Scientist: The surface this nanobody covers is a patch of helices and adjoining loops on a gene transfer agent family protein from Sphingomonadaceae.

The target sequence is: MHTNPHQSRSAVLENVFVHDGYFRLALRIGELITLQEKTGVGPYVLANRIVHGEWRVTDITETVRLALIGGGMGEQQAYDLVTRAITPGNLMTYAGLAGEALFAAIMGVDDEQPEAIDGEGDEDPFPQTPVD

The starting binder is: QVQLQESGGGLVQAGGSLRLSCKASGIPVNLPFTTWYRQAPGKERELVALISPSGTIYTVDSVKGRFTISRDNVQNTVYLEMNNLKPEDTAVYYCNAGELLTGENYWGQGTQVTVSS

Predicted complex (target, then binder):
């Protein structure tokens, strides 16, 4: 029972590359409620909308911004990072990340795979897989 | 262009195991979320498990600990290993892959899983 205490019910994504750094992403109940208000739908609908390519830009920017906040980043810092990071030309990357953060919050991340990707030939401890 | 083919379904006794495969043919534009859904008679299709482009795995509570999703990027195949099967797992299982930017969605034809007591 040697688990990371930060993986409680809020389901945390650790060491996520965003733009120029590595951050923790988490959507806690407070962030999920705010996201509901901003997107007009519940988190499960939003997650499915995103992963099926039906997202709006604000679905992505707000999910990532709030996930940074839930992971411990200050509100202004999260806003500034998202404004710089998410631009035309890279929306697919952040749509994927938004989907991951939402499903982590909704379903939890399975312990068997959270940081140990079954990539072949990647004995490197930190492949920085989320974005490369 | 991209086609998904499920296989591995069948009839199994409660407590048994099956491994479903979802093989993609063609060249996808982006590495997708690949999702297993199931649909029991008279019910809506429901999500069972998914794997993200980065390899992060998500499983619904009702099958957590019993079902495991995995991906082989060399063979373009996503697996669902189902253990300790129960009669309520009886359903047609579908895989789906969606391209995040284009909104293109690909569905397999489904594979029947029947769990008898």
């Amino acid at each position: 029972m040697h688990t990371n205490p930060h993986q409680s019910r809020s389901a945390v994504l650790e060491n996520v590359f965003v733009h120029d750094g590595y951050f923790r992403l988490a959507l806690r109940i407070g962030e999920l409620i705010t996201l509901q208000e901003k997107t007009g739908v519940g988190p499960y609908v939003l997650a499915n909308r995103i992963v099926h390519g039906e997202w709006r830009v604000t679905d992505i920017t707000e999910t990532v911004r709030l996930a940074l906040i839930g992971g411990g980043m200050g509100e202004q810092q999260a806003y500034d990072l998202v404004t710089r990071a998410i631009t035309p030309g890279n929306l697919m990357t952040y749509a994927g990340l938004a989907g991951e953060a939402l499903f982590a919050a909704i379903m939890g991340v399975d312990d068997e795979q959270p940081e140990a990707i079954d990539g072949e030939g990647d004995e490197d401890p930190f492949p920085q897989t989320p974005v490369d | 262009q991209v086609q998904l083919q499920e296989s591995g379904g069948g009839l199994v006794q409660a407590g048994g195991s099956l491994r479903l495969s979802c093989k993609a043919s063609g060249i996808p534009v982006n590495l997708p979320f690949t999702t297993w859904y199931r649909q029991a008679p008279g019910k809506e299709r429901e999500l069972v498990a998914l794997i993200s482009p980065s390899g992060t795995i998500y499983t619904v509570d009702s099958v957590k600990g019993r079902f495991t999703i995995s991906r082989d990027n060399v063979q373009n195949t996503v697996y669902l290993e189902m253990n300790n099967l129960k009669p309520e797992d009886t359903a047609v299982y579908y895989c789906n892959a969606g391209e995040l930017l284009t909104g293109e969605n690909y569905w397999g034809q489904g594979t029947q899983v029947t769990v008898s007591s």

How are its variants judged?

Colleague: Every structure and every effect on binding is computed, not measured. Each variant is made from the best design so far, the template, and compared with it. Replacements are always in the binder, and numbering runs sequentially along each chain, not by an antibody scheme.

Scientist: What does Tyr58 to Phe, in CDR2, do?

Colleague: The starting design has no reliable placement, so the tyrosine's contacts are unknown. The replacement is predicted to improve binding and gives the new template. Phe58 rests against target Glu100, Phe103, Ala104 and Met107, a largely nonpolar patch that probably suits a ring without a hydroxyl.

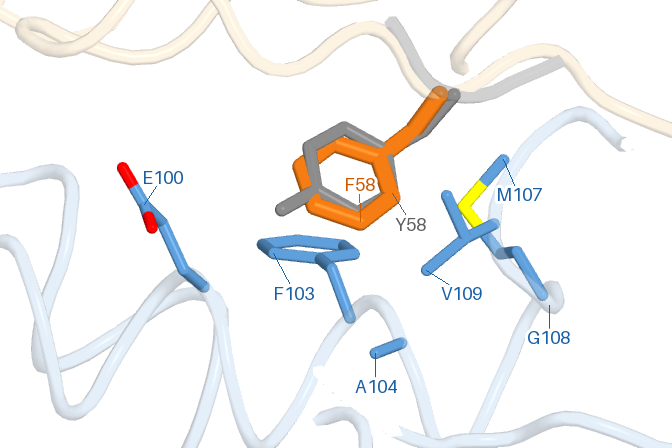
Tyr58 to Phe near target Glu100, Phe103, Ala104 and Met107, with the old side chain gray, the new one orange and target residues blue. Throughout, dashed lines are the polar contacts of just the one model drawn; the discussion ignores those that don't recur across predictions.

Scientist: And Ile57 to Ala in CDR2, with Leu100 to Gln in CDR3?

Colleague: Ile57 grazes target Asp110, while Leu100 contacts target Val51 and Met92 and makes a backbone hydrogen bond to Trp55. Predicted affinity rises, and both are kept. The binder shifts: Ala57 skims target Val109, Gln100 retains only Met92, and binder Lys64 reaches target Arg9. Binder Asn30, Leu47 and Leu101 lose contacts, so the gain has no obvious structural explanation.

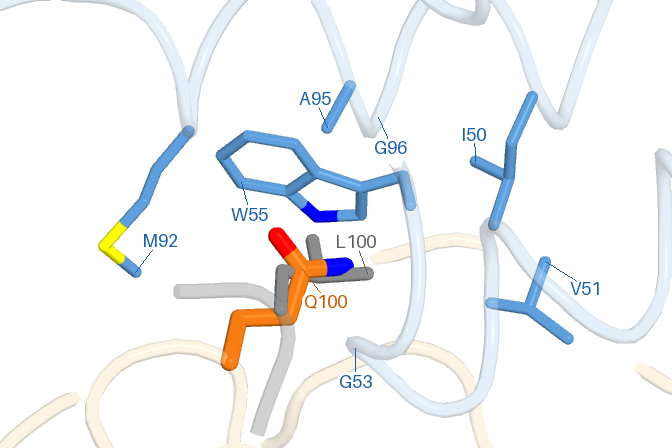
Leu100 to Gln, with target Val51, Trp55 and Met92.

Scientist: What about Thr56 to Val and Asn105 to Gln?

Colleague: Thr56 in CDR2 touches target Val109, and Asn105 in CDR3 touches target His52. The modelled interaction gets stronger, making this the template. Both contacts persist in an adjusted pose, Val56 adds target Glu100, and binder Gln100 hydrogen-bonds to target Trp55. Valine may suit its nonpolar neighbor better, though neither replacement is tested alone.

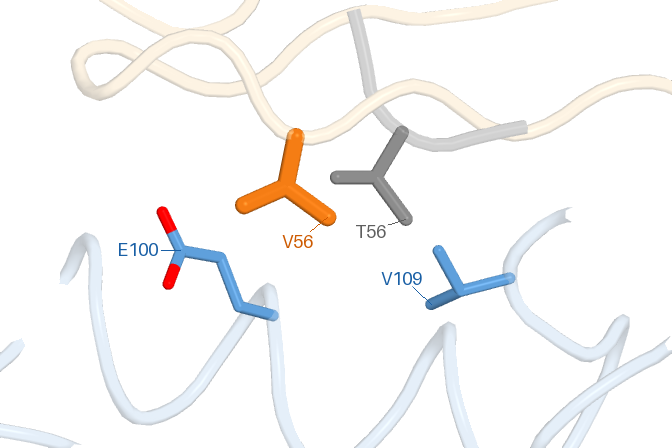
Thr56 to Val beside target Glu100 and Val109.

Scientist: How does Phe58 to His fare with Gly103 to Tyr?

Colleague: Phe58 now covers target Glu100, Phe103, Ala104, Met107 and Val109; Gly103 in CDR3 brushes target His52, Gly53 and Glu54. Predicted binding is much weaker, with no dependable pose, so the template stays. Histidine may be too polar, or tyrosine too bulky.

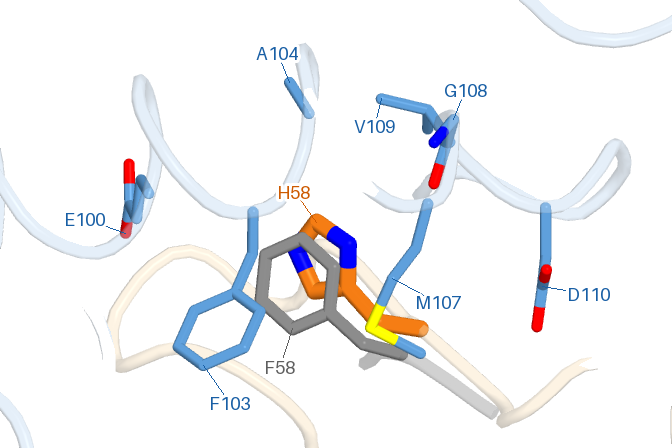
Phe58 to His among target Phe103, Ala104 and Met107.

Scientist: Suppose the replacements are Ser52 to Asp, Phe58 to Glu and Asn96 to Leu.

Colleague: Ser52 in CDR2 hydrogen-bonds to target Glu100, Phe58 covers its patch, and Asn96 in CDR3 hydrogen-bonds to target His52. Predicted affinity falls sharply, and the variant is dropped. It cannot be placed reliably, perhaps because target Glu100 repels the new carboxylates.

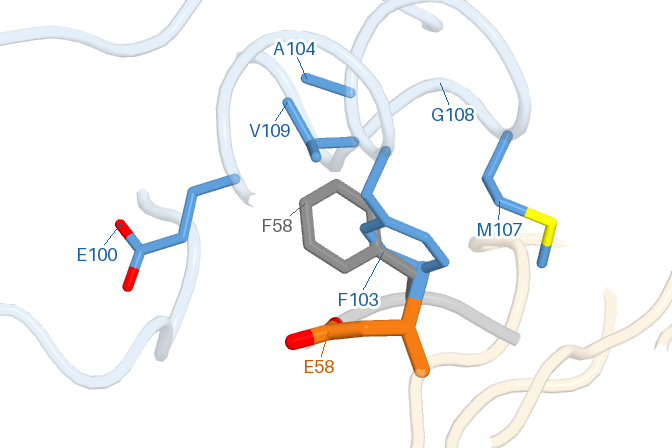
Phe58 to Glu, with target Glu100, Phe103 and Met107.

Scientist: What happens with Phe58 to Ala alone?

Colleague: Removing the ring from that same patch is predicted to impair binding, so phenylalanine stays. Ala58 reaches only target Met107, although binder Leu101 picks up target Met92. A methyl group probably buries too little surface.

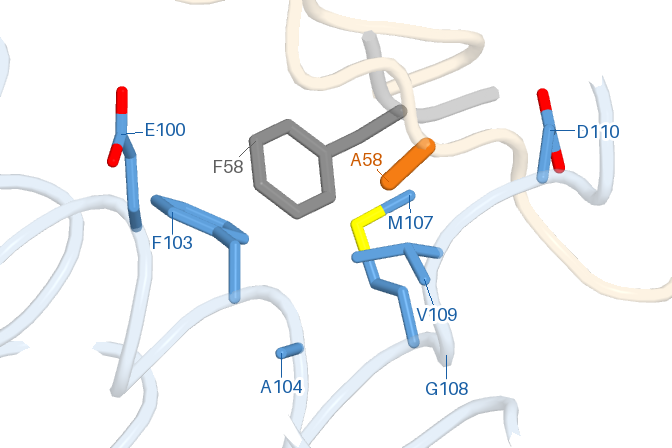
Phe58 to Ala, with target Phe103, Met107 and Val109.

Scientist: And Asn96 to Asp with Gly103 to Pro?

Colleague: Asn96 bonds to target His52, which Gly103 lightly touches. Predicted binding is about the same, and the template is retained. Asp96 keeps the bond, plausibly because it too can accept one, while Pro103 has no stable contact. The pose moves, costing contacts at binder Val60 and Gln100; why that is tolerated is unclear.

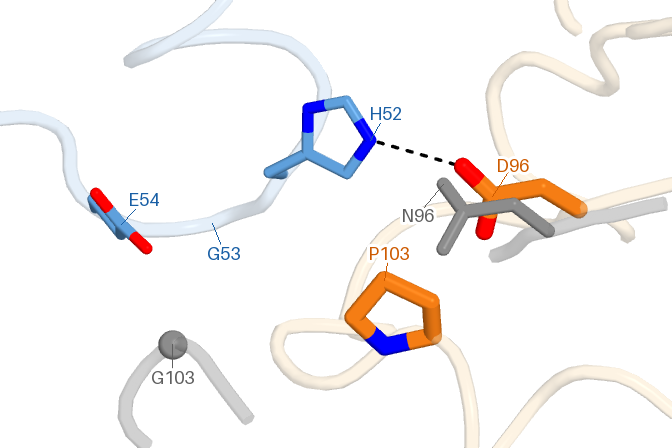
Asn96 to Asp and Gly103 to Pro near target His52, Gly53 and Glu54.

Scientist: Within CDR2, what of Leu50 to Phe and Ser54 to Ala?

Colleague: Leu50 lies against target Phe103 and Met107, and Ser54 hydrogen-bonds to target Glu100. The modelled interaction gets far weaker, and neither is adopted. No trustworthy pose emerges. The ring could crowd its neighbors, and alanine lacks the bonding hydroxyl; either might be responsible.

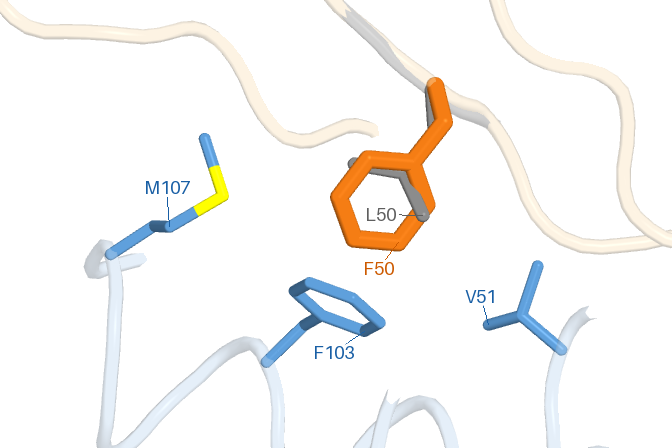
Leu50 to Phe, laid onto the template's pose, with target Val51, Phe103 and Met107.

Scientist: How about Leu50 to His, Ser52 to Ala and Asn96 to Leu?

Colleague: Leu50 has those nonpolar contacts, while Ser52 and Asn96 bond to target Glu100 and His52, respectively. The combination is predicted to impair binding severely and is set aside. Its placement is uncertain, possibly because it makes a nonpolar contact polar while removing hydrogen-bonding groups.

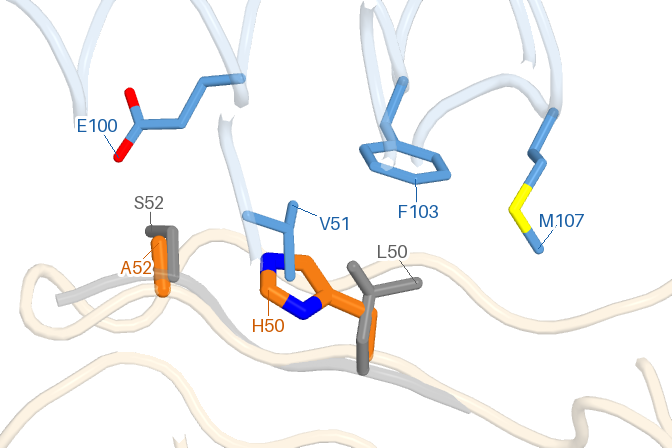
Leu50 to His and Ser52 to Ala, overlaid on the template's pose, with target Glu100, Phe103 and Met107.

Scientist: Take Phe33 to Trp in CDR1, with Asn96 to His, Glu99 to Tyr and Gln100 to Tyr in CDR3.

Colleague: Phe33 lies over target Val51, Gly96, Gly99 and Glu100. Asn96 bonds to target His52, Glu99 grazes target His52 and Gly53, and Gln100 engages target Trp55 and Met92. Predicted affinity falls, so the template holds. In a shifted pose, Trp33 adds target Phe103, His96 leans on target His52, Tyr99 has no steady partner, and Tyr100 meets target Gly53 and Met92. The extra packing may not repay the hydrogen bonds lost at positions 96 and 100.

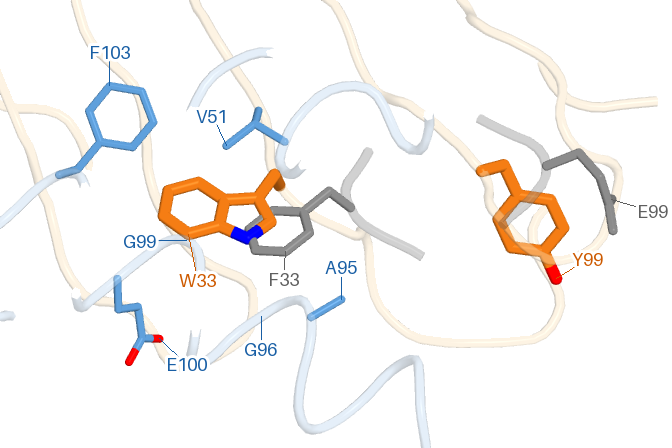
Phe33 to Trp and Glu99 to Tyr, with target Val51, Gly96, Gly99 and Phe103.

Scientist: What comes of Phe58 to Leu, Asn96 to Ser and Leu101 to Phe?

Colleague: Phe58 and Asn96 hold their usual partners, and Leu101 in CDR3 just reaches target Met92. Predicted binding is far weaker, with no settled pose, and nothing carries forward. Leucine may fit less well than a flat ring, but the other replacements could matter as much.

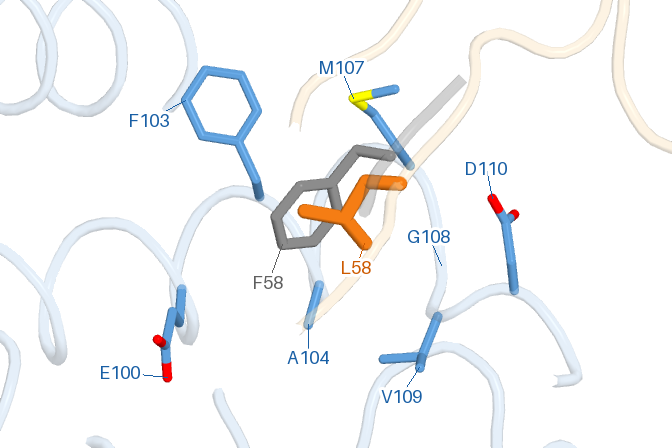
Phe58 to Leu beside target Phe103, Ala104 and Met107.

Scientist: And Val56 to Lys, Phe58 to Ile, Gly98 to Gln and Glu99 to Tyr?

Colleague: Val56 and Phe58 share target Glu100 and Val109. In CDR3, Gly98 has no lasting contact, and Glu99 skims target His52 and Gly53. The modelled interaction weakens greatly, leaving the template in place. Without a credible pose, disrupted CDR2 packing is only a guess.

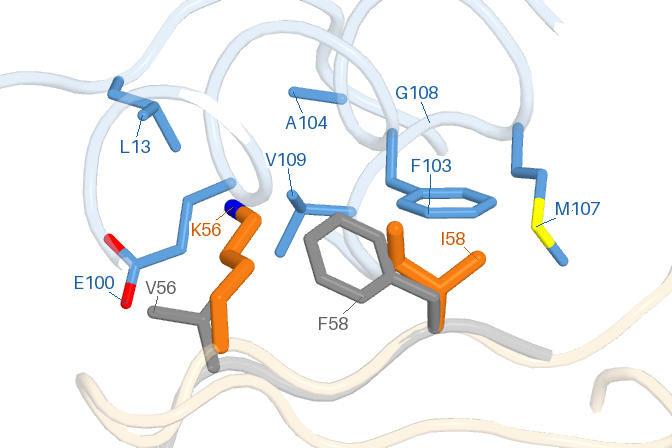
Phe58 to Ile and Val56 to Lys, laid onto the template's pose, with target Glu100, Phe103 and Val109.

Scientist: What about Pro28 to Thr, Pro32 to Leu, Pro53 to Arg and Gly103 to Ser?

Colleague: These CDR1 and CDR2 prolines make no steady contact, and Gly103 brushes target His52 through Glu54. Predicted binding is stronger, and all four enter the template. Leu32 meets target Ala95, Arg53 meets target Gly121, and Ser103 hydrogen-bonds to the backbone of target Gly53; Thr28 stays free. A shift also brings binder Asn30 onto target Met92 and Val56 onto target Ile117. The wider footprint probably helps.

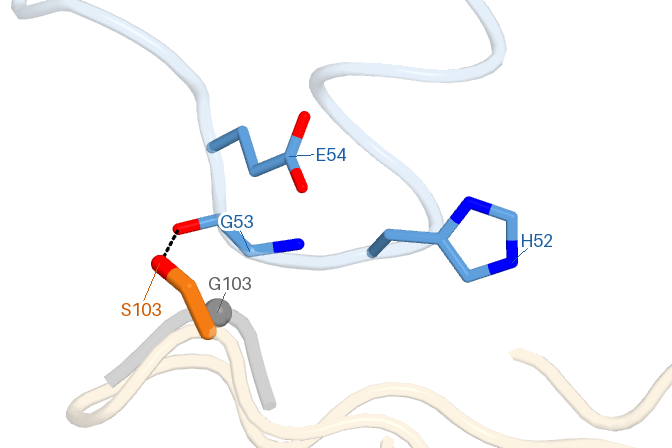
Gly103 to Ser near target His52, Gly53 and Glu54, with the old binder laid onto the new pose.

Scientist: What does Phe58 to Glu do by itself?

Colleague: The ring still occupies the patch around target Phe103 and Met107. Predicted affinity falls steeply, so Phe58 remains. Unlike the earlier alanine variant, this one has no reliable pose, suggesting that burying a negative charge beside target Glu100 costs more than leaving a gap.

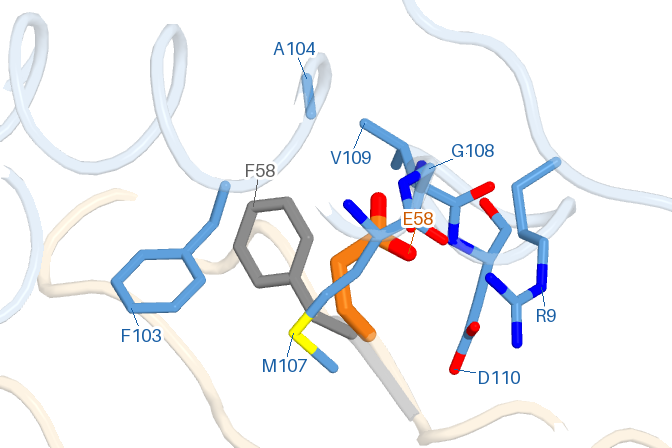
Phe58 to Glu, overlaid on the template's pose, with target Phe103, Met107 and Asp110.

Scientist: And Phe58 to Ser with its neighbor Thr59 to Asn?

Colleague: Beside the patch under Phe58, Thr59 makes backbone hydrogen bonds to target Arg9 and Asp110, and its side chain also bonds to Asp110. The pair is predicted to impair binding greatly and is discarded. No convincing pose remains; the lost ring and altered bonding geometry may both contribute.

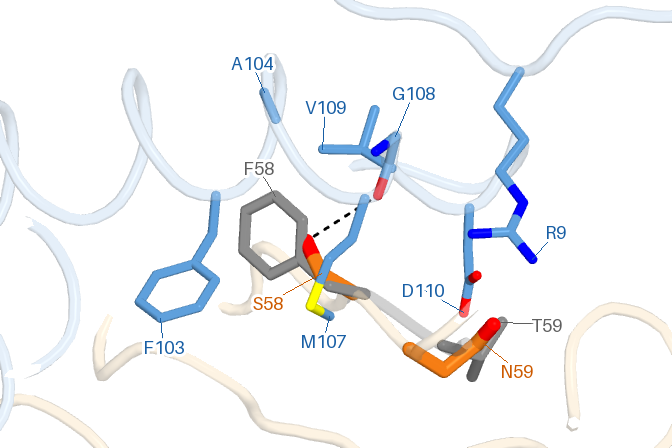
Phe58 to Ser and Thr59 to Asn, with target Arg9, Phe103, Met107 and Asp110.

Scientist: How do Arg53 to Lys and Gln100 to Leu fare?

Colleague: Arg53 touches target Gly121. Gln100 now hydrogen-bonds to target Trp55 and the backbone of Ile50 and Val51, besides touching Met92. The modelled interaction gets much weaker, and the template stands. Lys53 has no stable partner and Leu100 keeps only Met92, though binder Leu32 and Leu101 gain contacts. Losing the amide's hydrogen bonds is a likely cause, but its effect is not isolated.

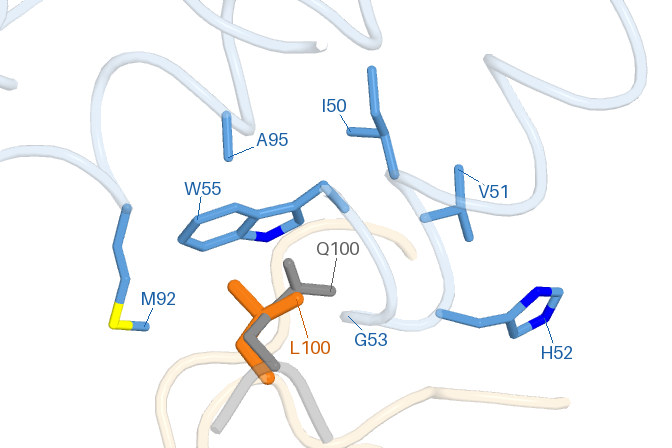
Gln100 to Leu among target Ile50, Val51, Trp55 and Met92.

Scientist: What about Glu99 to Asp?

Colleague: Glu99 only grazes target His52 and Gly53. Predicted affinity is essentially unchanged, and the template keeps glutamate. Asp99 grazes the same residues, so the acid's length seems to matter little here.

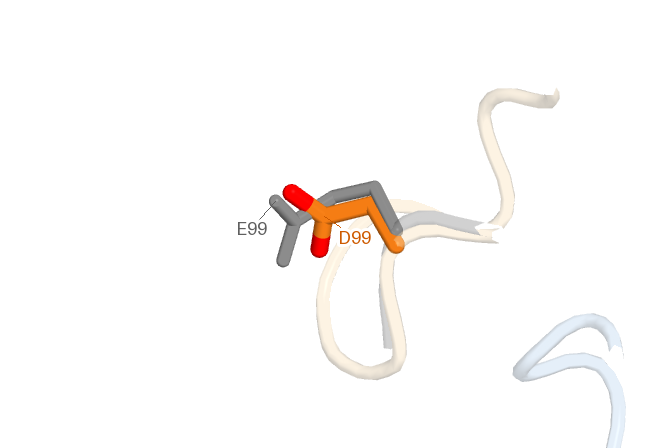
Glu99 to Asp, with no target residue near enough to draw.

Scientist: And Val29 to Pro, Leu31 to Ile and Gly98 to Pro?

Colleague: In CDR1, Val29 skims target Met92 and Leu31 has no steady contact; Gly98 now brushes target Val51 and His52. Predicted affinity rises, and this becomes the template. Pro98 presses against both those residues, while Pro29 and Ile31 lack stable partners. As the pose shifts, Phe33 gains target Phe103 and Leu101 gains target Met92, but binder Asn96 and Ser103 lose their hydrogen bonds. Proline may add packing and stiffen CDR3, though the CDR1 replacements could contribute indirectly.

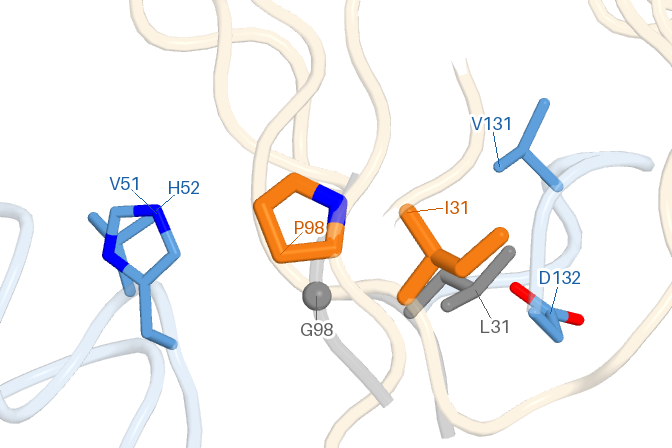
Gly98 to Pro and Leu31 to Ile, with target Val51, His52, Val131 and Asp132.

Scientist: Which design is best overall?

Colleague: That latest template, with a confidently modelled interface and far stronger predicted binding than the start.

Its sequence is: QVQLQESGGGLVQAGGSLRLSCKASGITPNILFTTWYRQAPGKERELVALISRSGVAFTVDSVKGRFTISRDNVQNTVYLEMNNLKPEDTAVYYCNAPEQLTSEQYWGQGTQVTVSS

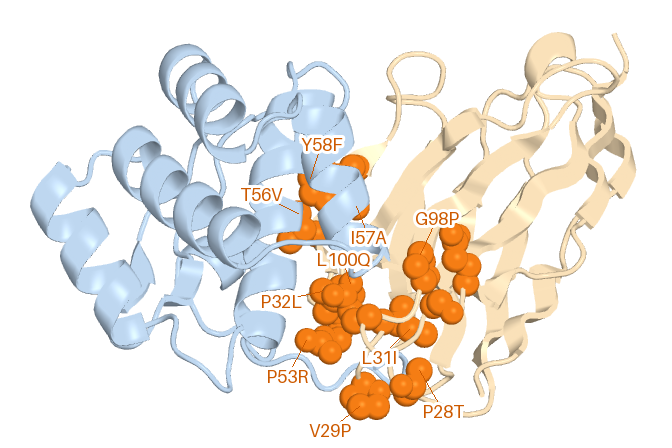
The whole final complex, with the target pale blue, the binder pale orange and side chains that differ from the start as orange spheres.

Scientist: So what does this target want from a binder?

Colleague: The predictions favor a nonpolar center, with binder Phe33, Leu47, Leu50 and Phe58 gathered around target Phe103 and Met107, and Val56 against target Val109. The clearest evidence is at position 58, where single replacements favor phenylalanine over tyrosine, alanine and glutamate.

Around that center, they favor well-placed polar groups: the hydroxyls of Ser52 and Ser54 for target Glu100, Thr59 and the Ala57 backbone for target Asp110, and salt bridges from framework Asp61 and Lys64 to target Arg9 and Asp110, respectively. In CDR3, they favor compact Pro98 against target Val51 and His52, and the Gln100 amide bonding to target Trp55 and nearby backbone. These preferences rest on modelled contacts and combined replacements, so they are less certain.

The predictions argue against small or polar side chains at position 58, especially an acid, and against combinations that disturb Leu50 or remove the hydrogen-bonding groups at binder positions 52, 54 and 100.